# Substitutions in a minibinder against a YbjQ family protein

The surface that the binder covered on its target, a YbjQ family protein, combined helices with a patch of strand. The helices offered an exposed tyrosine and a run of charged side chains, while the strands presented aromatic and aliphatic residues. The binder was a helical protein of 93 residues. All structures and binding effects described here were computed, and none was measured.

Target sequence: MINRVSSTIARQESERIETKRRAEEKEASKYIANLRKTEKVASEYLLSCSVEAYLGSYCTGKRRRLSDYAIRSVDAFYAWTSVSLFPHVHKTSVERLEIVVLECKKEMIRKAKKLGAEVVVDITTNVLENDQSIYFMRGTALIVKRYEK

Starting binder: ESKIQKIMDLKDEFNDVLDDNPKYKAKNIKILKEGLLESPGISDEAKKLLRGIKEDSPAAQMQVSAVFSSLATQGSDEIIAKLKEIVEALKKQ

In the starting model, I4, Q5 and M8 of the binder's first helix gathered around target Y31. Further along, binder K11, D12, D16, D19 and D20 formed salt bridges with target E103, K106, R110 and K114. On the binder's fourth helix, M62 lay against target F77, A79 and I134, and S69 hydrogen-bonded to target Y78. This design served as the first lead.

## Round 1: Q to H at position 5, D to S at 12, S to K at 65, A to P at 66

In the mutant carrying these four substitutions, predicted target binding was greatly diminished. The variant could not be placed reliably on the target, so its contacts were unknown. In the current lead, binder Q5 had hydrogen-bonded to target N34, and binder D12 had paired with target K106. Losing those interactions could have mattered, as could a proline disrupting the fourth helix, but no single cause could be separated out. The set was dropped.

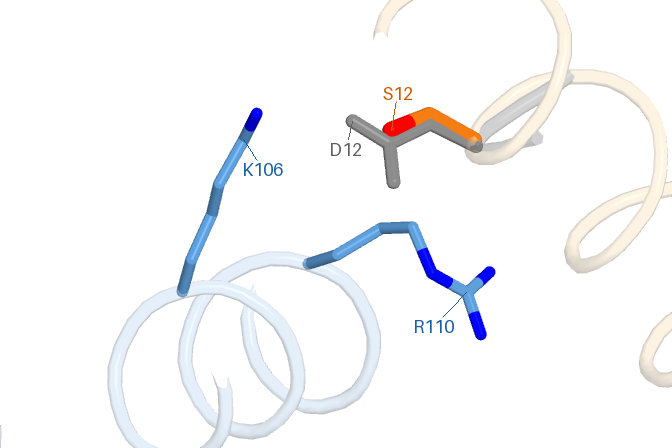
D to S at position 12 near target K106 and R110, with the variant laid onto the earlier design's pose, the old side chain in gray, the new in orange and target residues in blue. Here and below, any dashes link polar atoms that lie close in one sampled model; only those that persist from model to model count as bonds in the text.

## Round 2: S to T at position 2

Following S to T at position 2, the complex was predicted to be more stable. The serine, in a loop at the binder's N terminus, had only grazed target E27, whereas threonine rested against E27 and K30. Its extra methyl group plausibly added contact with the hydrocarbon portions of those side chains. This variant became the current lead.

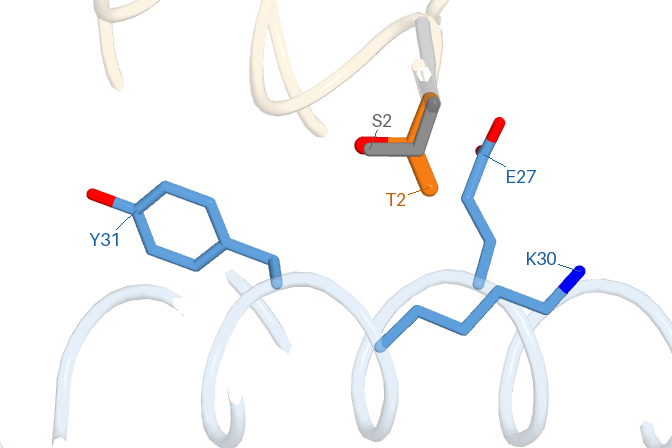
S to T at position 2, with target E27, K30 and Y31.

## Round 3: D to N at position 20

Probably, D to N at position 20 left the binder holding the target far less tightly in the model. The aspartate's salt bridge with target K114 became a hydrogen bond. Elsewhere, binder D16 lost touch with K114 and binder S69 with target L85, although binder I4 gained target F86. Since asparagine is nearly the same size as aspartate, the missing charge was the likeliest cause. D20 was retained.

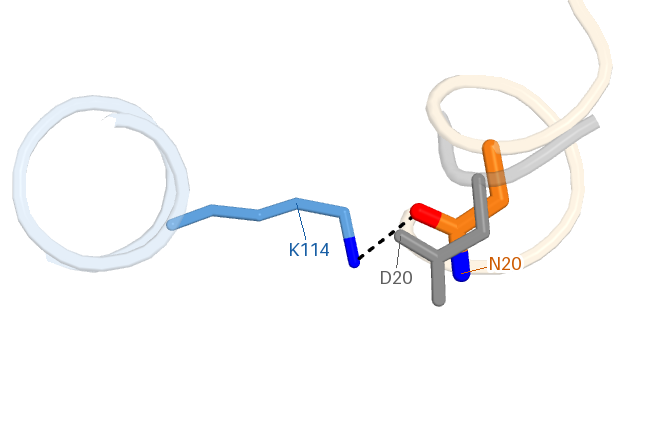
D to N at position 20, with target K114.

## Round 4: D to Y at position 19

In the mutant with D to Y at position 19, computed binding was sharply diminished. The aspartate, on the first helix, had formed a salt bridge with target R110 and touched K114. Tyrosine instead hydrogen-bonded to target E107 and leaned on K111. A bulky neutral ring may have suited this largely positive patch less well than a small acid. The current lead was unchanged.

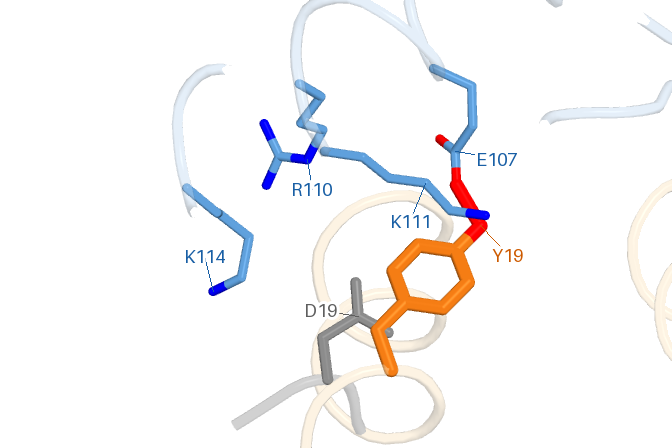
D to Y at position 19, with target E107, R110, K111 and K114.

## Round 5: M to L at position 62, S to K at 65, A to N at 66, Q to H at 74

Following these four substitutions, the modelled complex was more stable. On the fourth helix, L62 kept methionine's contacts with target F77, A79 and I134 and added Y78. Where serine had only brushed Y78, the longer K65 lay along it, hydrogen-bonded to the backbone of target F77 and formed a salt bridge with target E107. Binder N66 met target V83, and H74, in a previously disengaged loop position, hydrogen-bonded to target E24.

Any of these could have contributed. Binder D19 lost its bridge to target R110, which suggested that this pairing alone did not explain round 4. K65 had also appeared in round 1, so it was evidently tolerable in different company. All four substitutions entered the current lead.

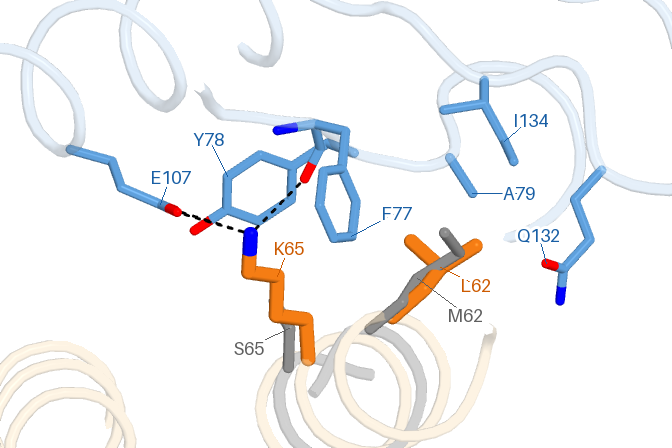
M to L at position 62 and S to K at position 65, with target F77, Y78, A79, E107, Q132 and I134.

## Round 6: L to E at position 62

L to E at position 62 was expected to leave the binder binding much less tightly. Leucine had fitted against target F77, Y78, A79 and I134, but glutamate retained only F77. This strand patch had accommodated both methionine and leucine, and a carboxylate probably paid to shed its water there without finding a compensating charge. L62 stayed.

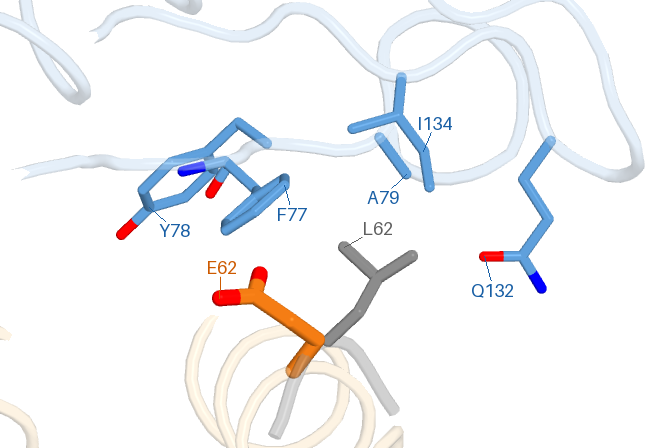
L to E at position 62, with target F77, Y78, A79, Q132 and I134.

## Round 7: K to A at position 92

In the mutant with K to A at position 92, predicted binding was preserved. Neither side chain, at the end of the binder's fifth helix, made lasting contact with the target, which fitted the lack of effect. The substitution was not carried forward.

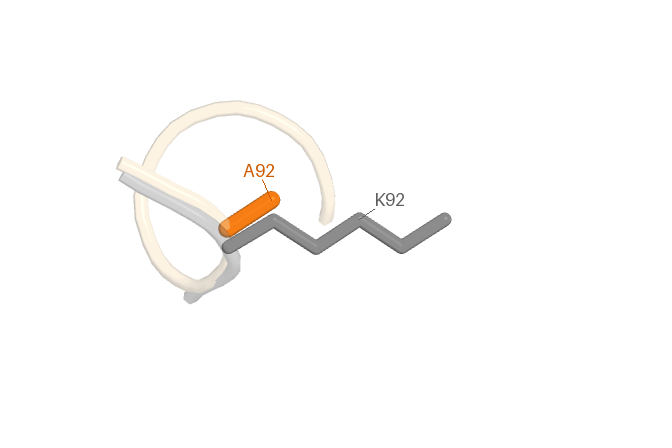
K to A at position 92, with no target residue close enough to draw.

## Round 8: K to R at position 82

Following K to R at position 82, the computed complex was about equally stable. This fifth-helix position kept its positive charge and remained clear of the target. Binder T73 lost a hydrogen bond to the backbone of target L85, at no evident cost. The current lead kept K82.

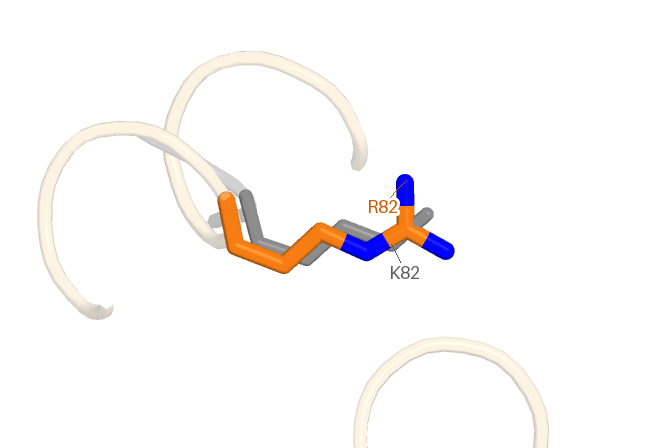
K to R at position 82, with no target residue close enough to draw.

## Round 9: N to K at position 21, I to L at 53, N to A at 66, K to R at 82

Together, these substitutions probably left the modelled binder binding about as tightly. Binder positions 21, 53 and 82 had no persistent target contact before or after. Returning position 66 to alanine removed its contact with target V83, hinting that N66 was not essential to the gain in round 5, although the accompanying changes left that uncertain. None was adopted.

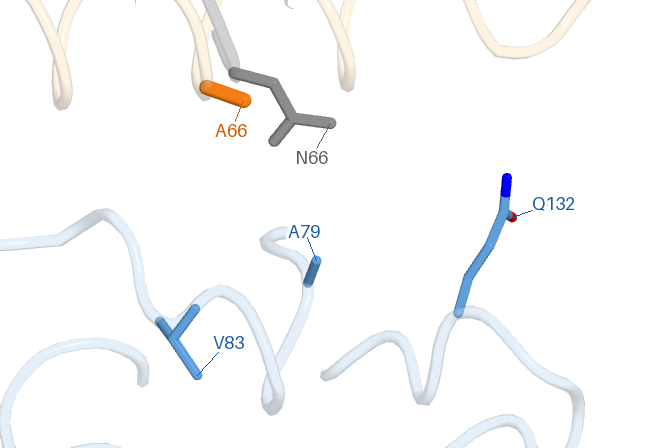
N to A at position 66, with target A79, V83 and Q132.

## Round 10: I to R at position 4

In the mutant with I to R at position 4, predicted binding was severely diminished. Isoleucine had nestled among target E27, A28, Y31 and F86. Arginine lost F86, kept the others and hydrogen-bonded to the backbone of target E24 and L85. Those bonds apparently did not repay the cost of putting a long, charged side chain into a largely nonpolar niche. I4 was retained.

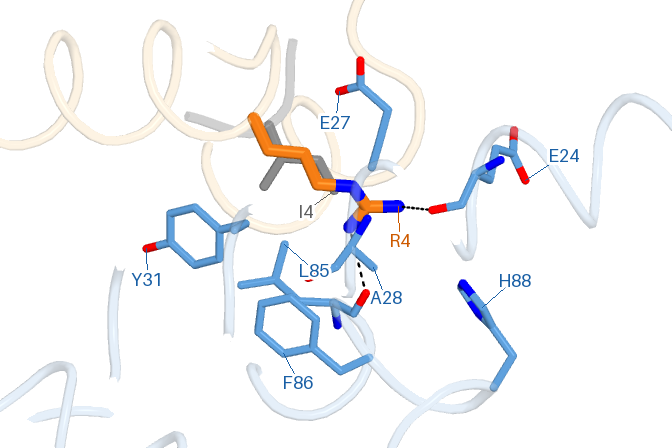
I to R at position 4, with target E24, E27, A28, Y31, L85, F86 and H88.

## Round 11: T to S at position 73

Following T to S at position 73, the complex was predicted to be about as stable. Threonine, at the end of the fourth helix, had hydrogen-bonded to the backbone of target L85 and touched P87. Serine gave up P87 and bonded to the backbone of target S84 instead, so one polar contact seemed to stand in for another. The current lead kept T73.

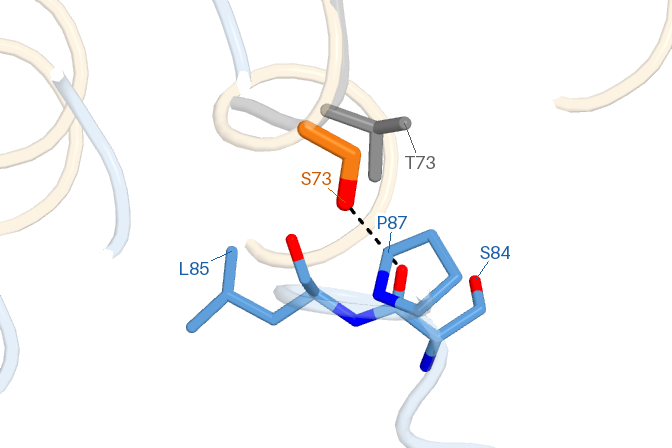
T to S at position 73, with target S84, L85 and P87.

## Round 12: E to D at position 88

E to D at position 88 probably left computed binding just as tight. The substitution shortened an acidic side chain on the fifth helix, and neither version engaged the target. It was not taken further.

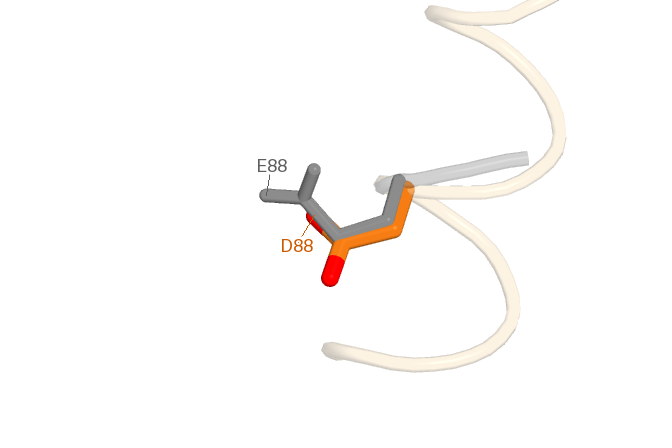
E to D at position 88, with no target residue close enough to draw.

## Round 13: D to N at position 12

In the mutant with D to N at position 12, modelled binding was preserved. Both side chains lay against target R110, while binder Q5 switched its hydrogen bond from target N34 to K106. Unlike D20 in round 3, D12 had no steady salt bridge in the current lead, which may explain why its charge was dispensable. D12 nevertheless remained.

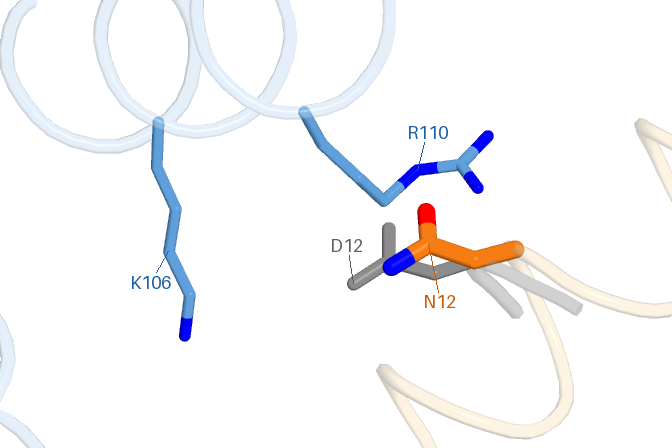
D to N at position 12, with target K106 and R110.

## Round 14: I to L at position 4

Following I to L at position 4, predicted stability was essentially unchanged. Leucine kept the contacts with target E27, A28, Y31 and F86. A backbone hydrogen bond to E27 passed from binder K3 to L4, and binder K11 gained a salt bridge with target E103. Taken with round 10, this suggested that the niche needed an aliphatic side chain but accepted either branching pattern. The current lead kept I4.

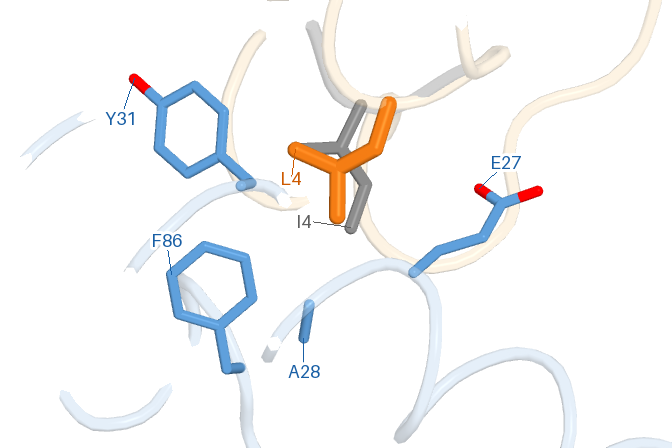
I to L at position 4, with target E27, A28, Y31 and F86.

## Round 15: S to F at position 69

Probably, S to F at position 69 left the binder binding more tightly in the model. Serine had touched only target L85, whereas the phenyl ring reached Y78, S82, V83, L85, F86 and E103. It appeared to fill a mostly hydrophobic hollow opposite the fourth helix. Binder K11 also gained a salt bridge with target E103.

The improvement came even though binder H74 lost its hydrogen bond to target E24, and binder D12 and D19 sat near the like charges of target E103 and E107, respectively. F69 joined the current lead.

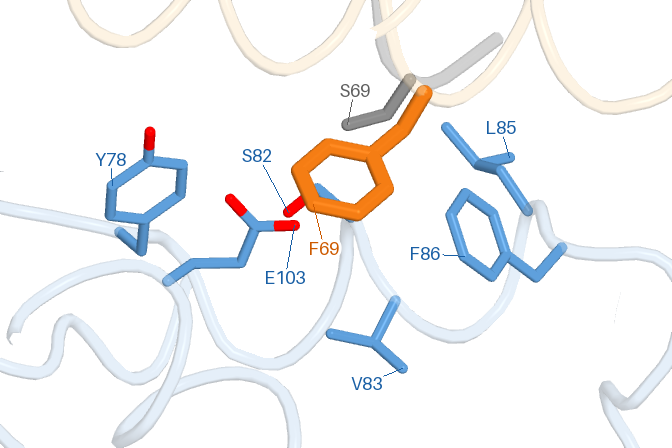
S to F at position 69, with target Y78, S82, V83, L85, F86 and E103.

## Round 16: T to D at position 73

In the mutant with T to D at position 73, expected binding was preserved. Aspartate stayed against target P87 but left L85, hydrogen-bonding to the backbone of F86 instead. As with serine, a small polar residue seemed able to find a partner along this stretch of backbone. The substitution was not adopted.

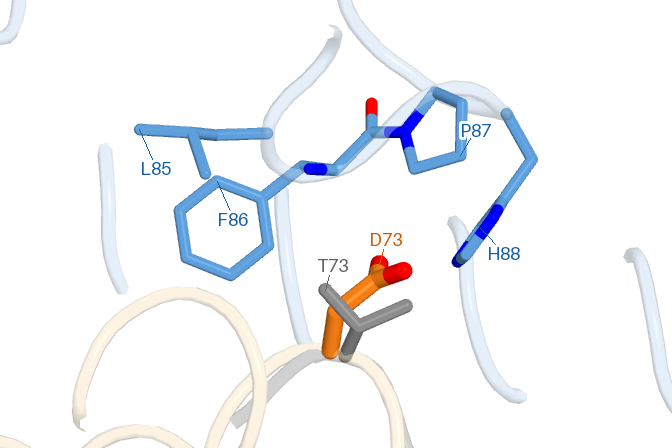
T to D at position 73, with target L85, F86, P87 and H88.

## Round 17: N to L at position 15

Following N to L at position 15, the modelled complex was about equally stable. Asparagine, on the first helix, had skimmed target E107, and leucine only lightly met Y78, E107 and R110, probably burying too little surface to matter. Binder D19 no longer sat close to E107, without evident benefit. N15 stayed.

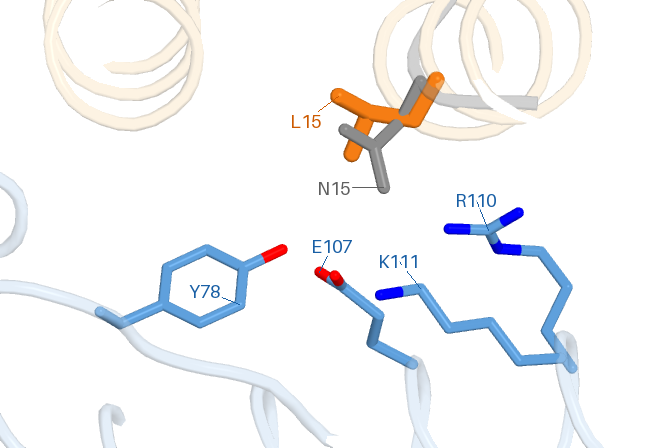
N to L at position 15, with target Y78, E107, R110 and K111.

## Round 18: Q to M at position 5, D to W at 12, E to V at 45, S to Y at 70

These four substitutions were predicted to leave the binder binding far less tightly. No dependable arrangement of the complex emerged. In the current lead, binder Q5 had contacted target Y31 and N34, binder D12 had paired with target K106 and lain against R110, and binder E45 and S70 had both grazed target L85. The larger rings at positions 12 and 70 might have crowded the interface, but the cause remained unresolved. The set was discarded.

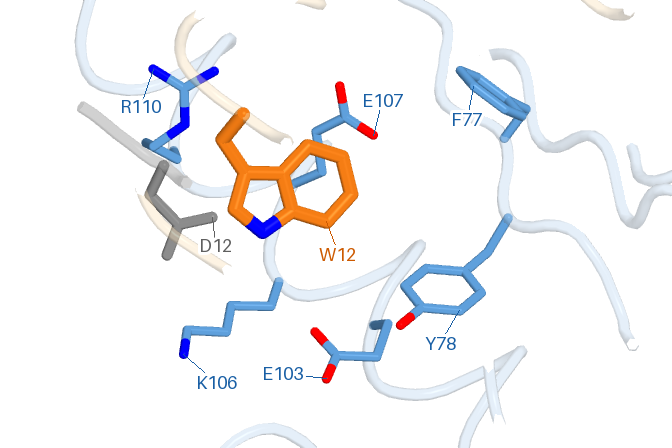
D to W at position 12, with target F77, Y78, E103, K106, E107 and R110.

## The final design

The best design was the one from round 15, with a confidently modelled interface and far better predicted binding than the start. It carried S to T at position 2, M to L at 62, S to K at 65, A to N at 66, S to F at 69 and Q to H at 74.

Final binder: ETKIQKIMDLKDEFNDVLDDNPKYKAKNIKILKEGLLESPGISDEAKKLLRGIKEDSPAAQLQVKNVFFSLATHGSDEIIAKLKEIVEALKKQ

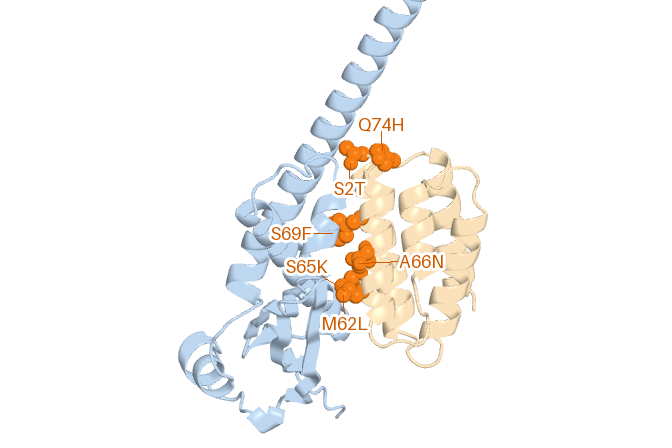
The whole final complex, with the target in pale blue, the binder in pale orange and side chains that differ from the start as orange spheres.

## What the target wanted from a binder

The predictions favored nonpolar anchors on the binder's first and fourth helices. Position 4 suited isoleucine or leucine beside target Y31 and F86, with binder Q5 and M8 also covering Y31. Position 62 suited leucine or methionine against target F77, A79 and I134. At position 69, phenylalanine did better than serine in the hollow around target Y78, V83, L85 and F86. Threonine was preferred to serine at position 2, next to target E27.

Along the charged target helix, the predictions favored aspartate at binder positions 19 and 20, which finally paired with target K111 and K114. Binder K11, D16 and K65 bridged to target E103, R110 and E107, respectively, though their individual worth was never isolated. Position 12 accepted aspartate or asparagine, position 73 accepted several small polar residues, and the substitutions tried on the fifth helix made little difference.

The predictions argued against charged residues at positions 4 and 62, a neutral amide at 20 and a bulky ring at 19. Both combinations that altered Q5 and D12 together also fared very poorly, although neither position could be singled out as the cause.